# Editing an antibody Fv against an MmcQ-like protein

Target, an MmcQ-like protein from Bacteroidota: MDLCERLPYAEECFPFNEETLVYKIGGKMFALIPLEKNGIIILKHSSESIEELKESHHGISEPAYLSKNHWIQVNTKRHGLHRHIKDWVEMSYNLVVAGLPKKEQQKYLA

Starting antibody Fv: VH: QVQLQESGPGLVAPSQSLSITCTVSGFSLTVYAVNWVRQPPGKGLEWLGMILSYGSTYYNSALKSRLSISKDNSKSQVFLKMNSLHTDDTARYYCAREHNDALDYWGQGTTLTVSS VL: DIVLTQSPASLSASVGETVTITCRASGNVYGELAWYQQKQGKSPQLLVYSASKLADGVPSRFSGSGSGTQYSLKINSLQPEDFGSYYCQHAYSEVWTFGGGTKLEIK

Backbone model:
Amino acid sequence: MDLCERLPYAEECFPFNEETLVYKIGGKMFALIPLEKNGIIILKHSSESIEELKESHHGISEPAYLSKNHWIQVNTKRHGLHRHIKDWVEMSYNLVVAGLPKKEQQKYLA
Amino acid sequence: QVQLQESGPGLVAPSQSLSITCTVSGFSLTVYAVNWVRQPPGKGLEWLGMILSYGSTYYNSALKSRLSISKDNSKSQVFLKMNSLHTDDTARYYCAREHNDALDYWGQGTTLTVSS
Amino acid sequence: DIVLTQSPASLSASVGETVTITCRASGNVYGELAWYQQKQGKSPQLLVYSASKLADGVPSRFSGSGSGTQYSLKINSLQPEDFGSYYCQHAYSEVWTFGGGTKLEIK
Repeated sequence: MDLCERLPYAEECFPFNEETLVYKIGGKMFALIPLEKNGIIILKHSSESIEELKESHHGISEPAYLSKNHWIQVNTKRHGLHRHIKDWVEMSYNLVVAGLPKKEQQKYLA
Repeated sequence: QVQLQESGPGLVAPSQSLSITCTVSGFSLTVYAVNWVRQPPGKGLEWLGMILSYGSTYYNSALKSRLSISKDNSKSQVFLKMNSLHTDDTARYYCAREHNDALDYWGQGTTLTVSS
Repeated sequence: DIVLTQSPASLSASVGETVTITCRASGNVYGELAWYQQKQGKSPQLLVYSASKLADGVPSRFSGSGSGTQYSLKINSLQPEDFGSYYCQHAYSEVWTFGGGTKLEIK
């Protein structure tokens, strides 16, 4: 959660229910945290490399409720994965920003 | 097939800087982390640092003031720079791919000799 | 930083024997421990990751075990190709360290 709150212009909300914390940028989701599932974060990833990423670490799986071609589920209770979380959150954020209209993108470019 | 290959200067004078290139193939640097490890002659392995998929770096605590790791994803290259070389930096330098929090593929290594 | 202490530092054994190498961590590494084999003049090769999982192509006579601060590599029925140096390495924290190594020699 701390990493998501530190990203420029990130917004948090509960768009589905009280059980899932969602972080958005430009109105689009980039991170989901199921509050009842300890240690789980769901992040967007490029469809071009998502299968290679899932192969690279055992703690990466497919999310139940989102497109498996664009989203990964990360078990942060796997200690080796905590080193990567910062990078994966930032990649998700930047991927979502890159998909916004060009005018909107300029607000969020760092 | 996964491959890593180190290339470096071979011989460098004390106080100068080292620059070694690791060229990789068979995997993406945007997905896999790469680590650097060295081995002085007749001695054990010493972890130097890592660069993660989006560019975060971590370094050996004793060496971090002298180390810099960077990469160019489009060229499939990882770079190790070490400043202020000392004769104790004489070693074989390896790059290795991280998979499941271990180093599953290693380069053949390149030897650096630091001598006046 | 977590210090890994391997024992013994060197070991002589005969083909067919079973040997055990130990790795003790100065703090809990929660099973994030790997073992490597290095034959003279060659790059290290991964044997075990996550304390007990064999890497692809590694013979079943190798096994890893342990938890917390105490880890072991066991080699059943030594073969001629098993002689060389063995290193443990932890991947728990942002700074990784290797053990000091164990040299396994033919008796």

The site is largely helical. One target stretch includes E52, L53, E55 and S56 and leads into a loop at H57 and H58. Another runs from R78 to N94 and presents H79, R83, H84, D87 and M91.

Antibody residues are marked heavy or light, and numbering is sequential along each chain rather than by an antibody scheme. All structures and binding outcomes here come from computation, and none has been measured. Each mutant is built on, and compared with, the best design so far, called the reference.

## Heavy Y32->N + heavy S56->T

Problem: What follows from a small amide in CDR-H1 and an extra methyl group in CDR-H2?

Solution: The pair is predicted to be harmless, without a gain, so the reference stays. Heavy Y32 rests against target E52 and S56, whereas asparagine hydrogen-bonds to that serine. Heavy T56 keeps a hydrogen bond to target D87 but loses the backbone one. Elsewhere, heavy N100 gains a bond to the target E55 backbone and heavy S28 loses its bond to target E52. These changes may roughly cancel.

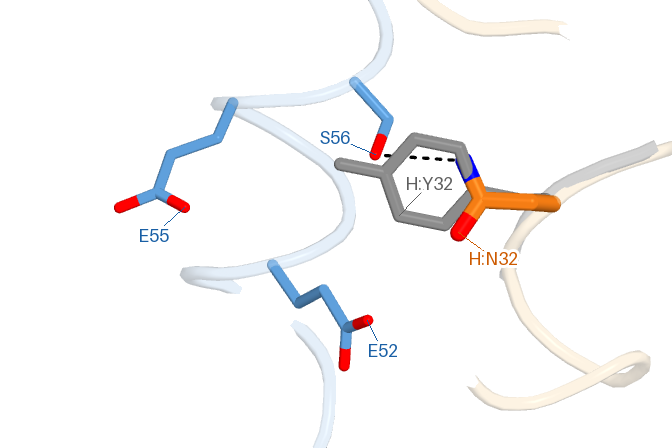
Heavy Y32->N near target E52, E55 and S56, with the old side chain gray, the new one orange and target residues blue. These views use one predicted model apiece and draw its polar contacts as dashes; only those that persist from model to model count as bonds in the text.

## Heavy S53->F

Problem: How does a phenyl ring fare in place of this CDR-H2 serine?

Solution: The edit is computed to be strongly unfavorable. Heavy S53 only grazes target D87, W88 and M91, and the mutant cannot be placed reliably on the target. There may be too little room here for a ring.

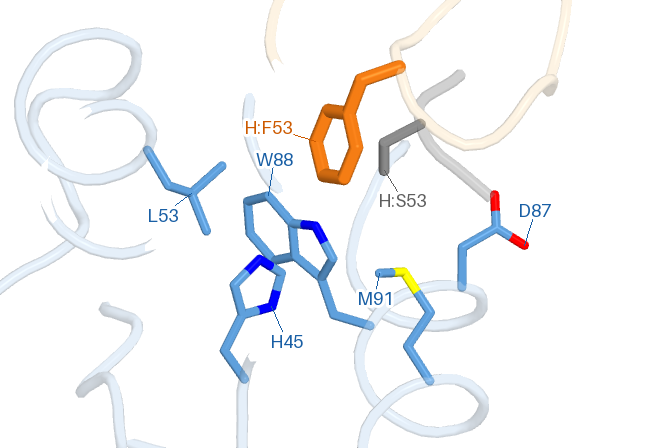
Heavy S53->F beside target D87, W88 and M91.

## Heavy Y58->K

Problem: What happens when a CDR-H2 tyrosine becomes lysine?

Solution: The predicted effect is strongly negative. Heavy Y58 lies just within reach of target R83. The mutant's binding geometry is uncertain, but a positive charge beside that arginine could be repelled.

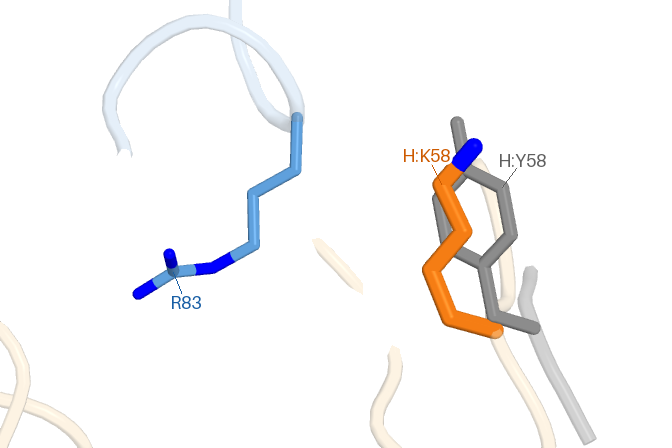
Heavy Y58->K beside target R83.

## Heavy N100->H

Problem: What does exchanging an amide for an imidazole do in CDR-H3?

Solution: It is predicted to be harmful. Heavy N100 bonds backbone to backbone with target S56, lies against target H58, and hydrogen-bonds to that histidine's backbone and side chain. No dependable pose emerges for the mutant; the larger ring plausibly disturbs this close polar fit.

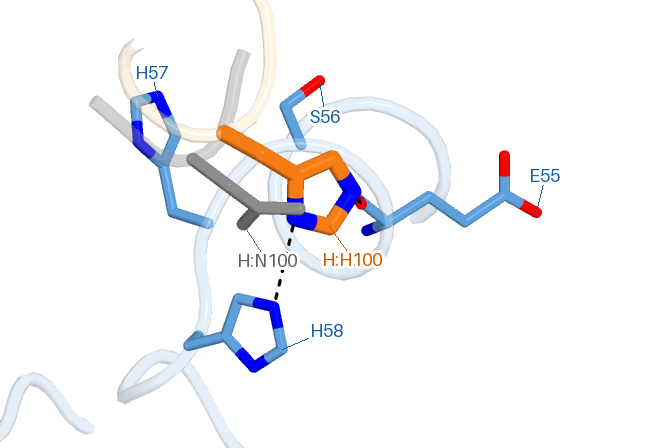
Heavy N100->H with target E55, S56, H57 and H58.

## Heavy Y32->K + heavy L52->F

Problem: How do a lysine in CDR-H1 and a phenylalanine in CDR-H2 fare together?

Solution: They are computed to be highly unfavorable. In the reference, heavy Y32 leans on target E52 and S56, and heavy L52 on target R83 and H84. The new contacts are unresolved, so lost aromatic packing, added bulk or both could be responsible.

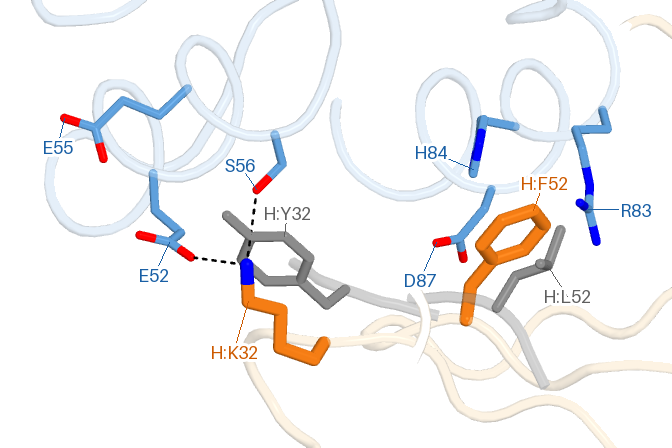
Heavy Y32->K + heavy L52->F with target E52, S56, R83 and H84.

## Light Y92->F

Problem: What is the effect of removing a hydroxyl from CDR-L3?

Solution: The predicted effect is negative. Light Y92 sits against target H79, and the mutant has no reliable placement. Phenylalanine could in principle pack the same way, so the contacts do not explain the loss.

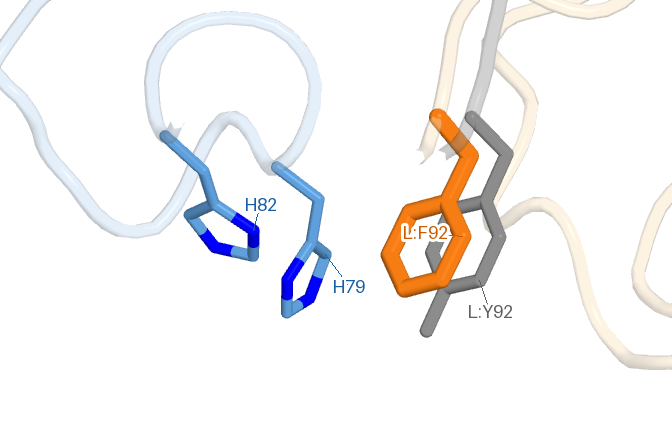
Light Y92->F near target H79 and H82.

## Heavy N35->H

Problem: What comes of placing histidine at the end of CDR-H1?

Solution: The edit is predicted to be helpful, and this mutant becomes the reference. Neither residue keeps a steady contact with the target. An indirect effect on loop support is possible, but the contacts offer no explanation.

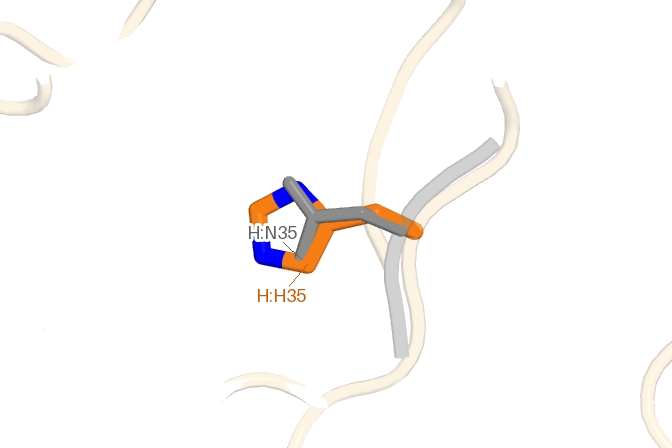
Heavy N35->H, with no target residue close enough to draw.

## Heavy Y32->W

Problem: How does a larger aromatic side chain fare at this CDR-H1 position?

Solution: It is computed to be favorable and is carried forward. Tryptophan keeps tyrosine's packing against target E52 and S56, extends it to E55 and adds a hydrogen bond to E52. Heavy Y58 also settles against target R83. The indole probably suits this helix because it combines a broad face with an NH donor.

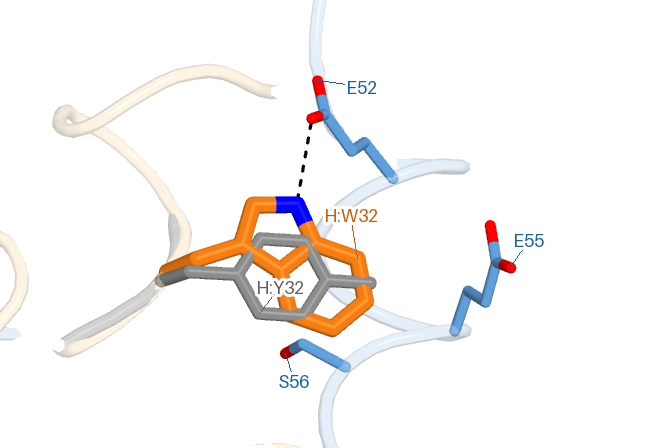
Heavy Y32->W against target E52, E55 and S56.

## Heavy V31->L

Problem: What happens when the neighboring valine grows by one carbon?

Solution: The edit is predicted to be very harmful. Heavy V31 nestles against target E52 and L53, while the leucine mutant finds no trustworthy pose. The spot may need valine's shorter, beta-branched shape.

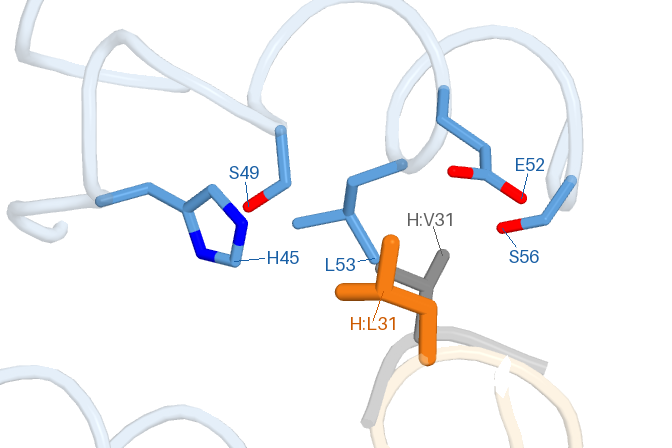
Heavy V31->L near target S49, E52 and L53.

## Heavy F27->R + heavy T30->I

Problem: What results from adding a charge and removing a hydroxyl in CDR-H1?

Solution: A large negative effect is predicted. Heavy F27 only brushes target E52, as heavy T30 does target M91, and the mutant's placement is uncertain. Such marginal contacts explain little; the pair may instead disturb the loop's shape.

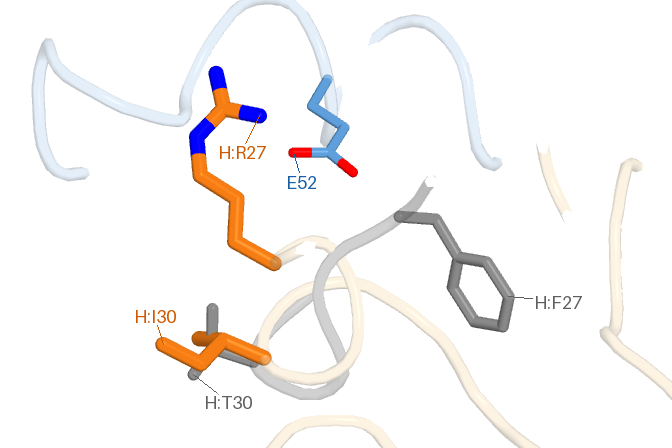
Heavy F27->R + heavy T30->I laid onto the earlier design's pose, near target E52.

## Heavy W32->L + heavy N100->G

Problem: How does the design respond to smaller residues in CDR-H1 and CDR-H3?

Solution: The combination is computed to be strongly unfavorable. It removes the indole that covers target E52, E55 and S56, along with the side chain of heavy N100, which meets target H58. No clear pose remains. Lost packing and a floppier CDR-H3 are both plausible causes.

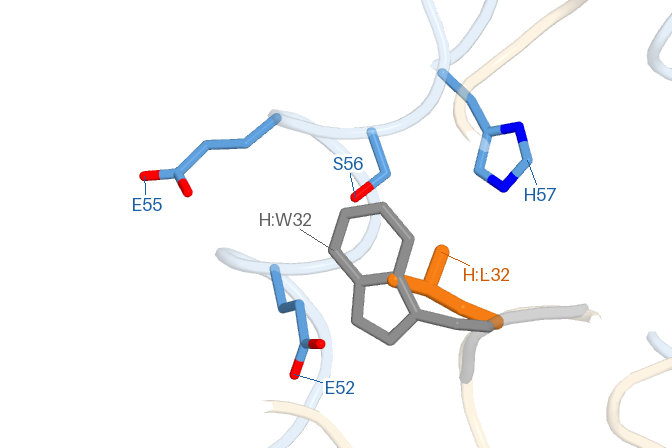
Heavy W32->L with target E52, E55, S56 and H57.

## Heavy L52->S + light A91->G

Problem: What does trimming side chains in CDR-H2 and CDR-L3 do?

Solution: The predicted effect is strongly negative. Heavy S52 trades leucine's packing against target R83 and H84 for a hydrogen bond to D87. Light G91, like alanine, only skims target G80 and R83. Light E94 gains packing against target R83, but heavy M50 loses it, and heavy Y54 and G55 lose their backbone bonds to target D87. This suggests a poorer seating of CDR-H2, though neither edit is isolated.

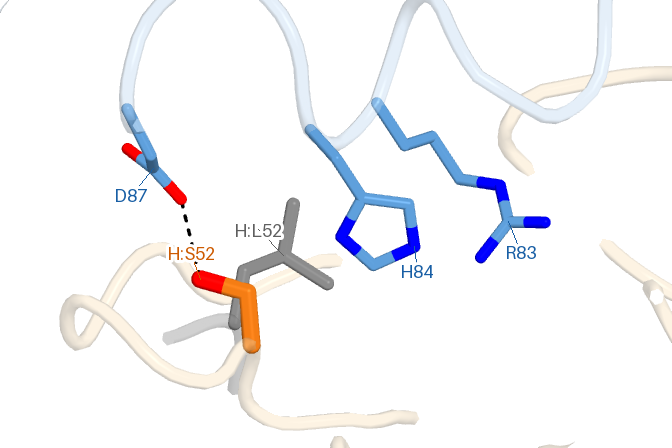
Heavy L52->S beside target R83, H84 and D87.

## Heavy Y58->W

Problem: What changes when this CDR-H2 tyrosine becomes tryptophan?

Solution: The edit is computed to be about neutral and is not kept. Tyrosine now rests against target R83, whereas tryptophan makes only glancing contact. Together with the lysine result, this suggests that aromatic character, or the absence of positive charge, matters more than tight packing.

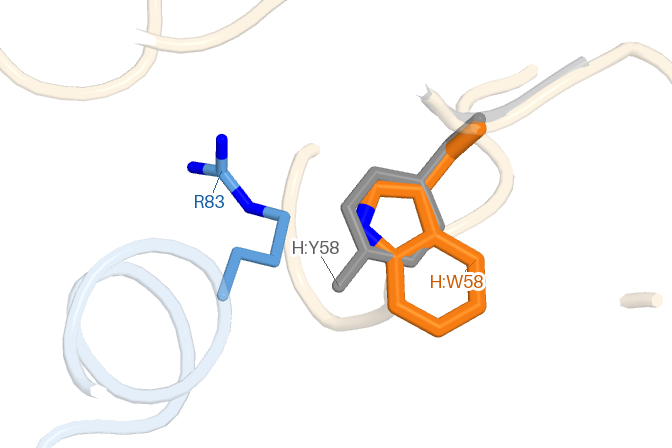
Heavy Y58->W beside target R83.

## Heavy W32->Y + heavy Y54->F

Problem: What follows from restoring tyrosine in CDR-H1 while removing a CDR-H2 hydroxyl?

Solution: The pair is predicted to be very harmful, and its pose is uncertain. It gives up the indole that bonds to target E52. Heavy Y54 lies across target D87, E90 and M91 and hydrogen-bonds to N94, a bond that a phenyl ring cannot make. The reversal probably contributes, but the hydroxyl's share is not isolated.

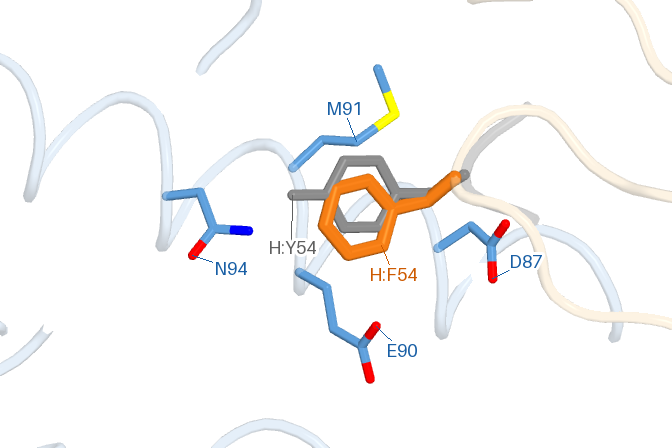
Heavy Y54->F with target D87, E90, M91 and N94.

## Light E94->D

Problem: How does a shorter acid fare in CDR-L3?

Solution: Essentially no change is predicted, and the reference stays. Light E94 sits at the fringe of target R83, and aspartate is similarly loose against target H82 and R83. Light A91 gains a backbone hydrogen bond to that arginine without evident benefit. Acid length seems to matter little here.

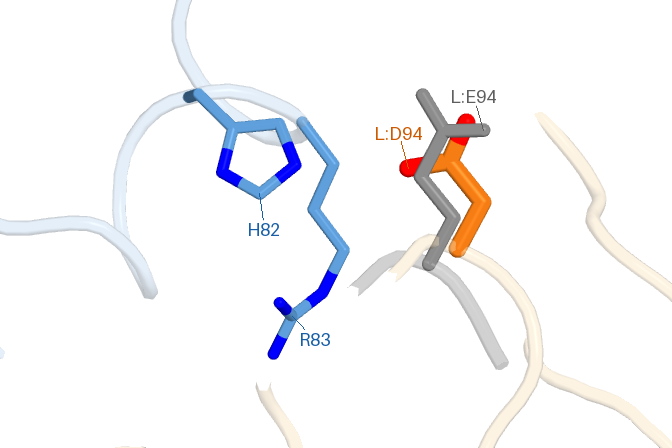
Light E94->D near target H82 and R83.

## Heavy V31->M + light E32->D

Problem: What comes of a longer side chain in CDR-H1 and a shorter one in CDR-L1?

Solution: The mutant is computed to be highly unfavorable. Heavy V31 fits against target E52 and L53, while light E32 hardly reaches target R78, H79 and G80. The new contacts cannot be assigned reliably. Crowding at heavy position 31 would agree with the leucine result, but the light edit may also contribute.

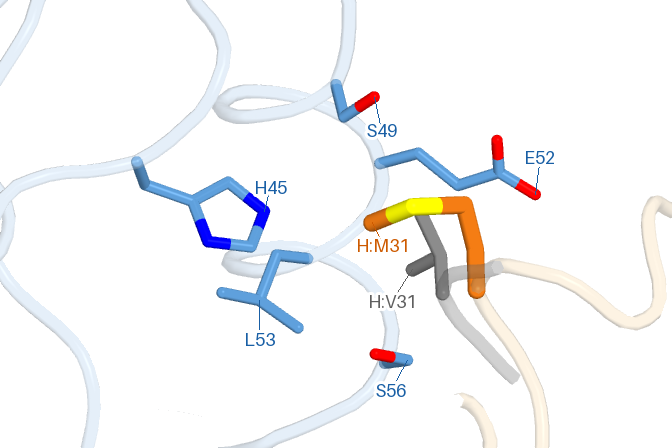
Heavy V31->M near target S49, E52 and L53.

## Heavy D101->E + light W96->T

Problem: What results from a longer acid in CDR-H3 and a smaller residue in CDR-L3?

Solution: The predicted effect is positive, and both edits enter the reference. Heavy D101 forms a salt bridge with target R83; glutamate instead pairs with target R78, hydrogen-bonds to H57 and lies against G80. Light T96 largely gives up tryptophan's packing against target R83, and heavy L52 loses its own.

Meanwhile, light S93 gains a backbone bond to target R83 and heavy S56 bonds to target K86, although light K53 comes near the like-charged target R78. Glutamate's reach and the space freed by threonine may permit this rearrangement, but neither edit can be credited alone.

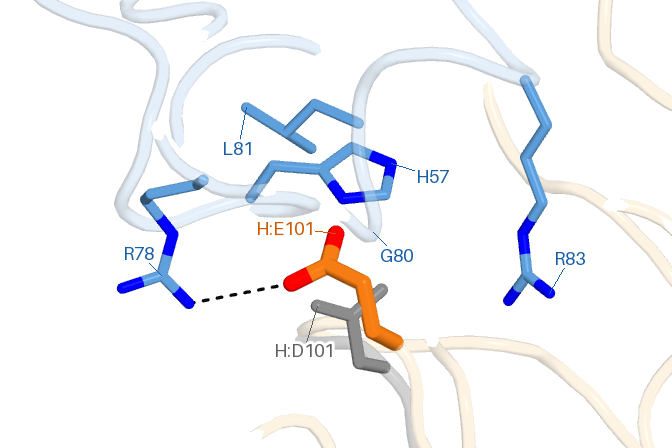
Heavy D101->E with target H57, R78, G80 and R83.

## Heavy Y32->W + heavy N35->H + heavy D101->E + light W96->T

These edits together give the best design, which is computed to be far more favorable than the start and has a confidently predicted interface.

Final antibody Fv: VH: QVQLQESGPGLVAPSQSLSITCTVSGFSLTVWAVHWVRQPPGKGLEWLGMILSYGSTYYNSALKSRLSISKDNSKSQVFLKMNSLHTDDTARYYCAREHNEALDYWGQGTTLTVSS VL: DIVLTQSPASLSASVGETVTITCRASGNVYGELAWYQQKQGKSPQLLVYSASKLADGVPSRFSGSGSGTQYSLKINSLQPEDFGSYYCQHAYSEVTTFGGGTKLEIK

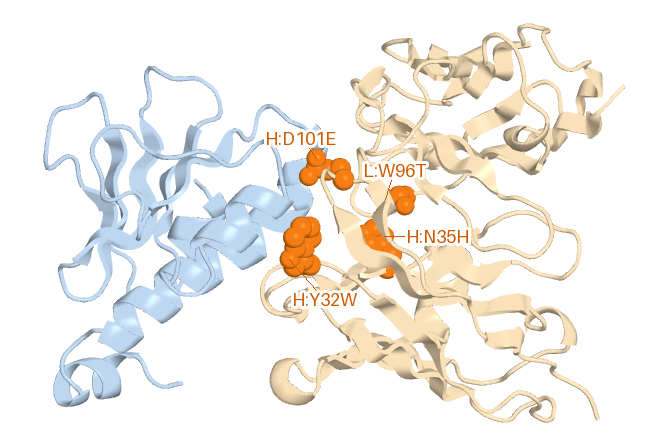
The whole final complex, with the target pale blue, the antibody pale orange and side chains that differ from the start as orange spheres.

## What this target wants from a binder

Along the target helix from E52 to S56, the predictions favor compact valine at heavy 31 beside a broad, hydrogen-bonding tryptophan at heavy 32. Around target D87, they favor keeping CDR-H2 intact, with leucine at heavy 52, small serine at heavy 53, tyrosine at heavy 54 and backbone bonds from heavy 54 to 56.

The target's arginines are met by acids in the favored design: heavy E98 pairs with target R83, and heavy E101, introduced together with light T96, pairs with target R78. Heavy N100 fits the loop at target H58. Heavy H35 and light Y92 are also preferred, for reasons the contacts leave open.

The predictions argue against longer side chains at heavy 31, bulk at heavy 53, histidine at heavy 100 and lysine in place of the aromatic ring at heavy 58. They also caution against changes that win one hydrogen bond while loosening the backbone bonds around target D87.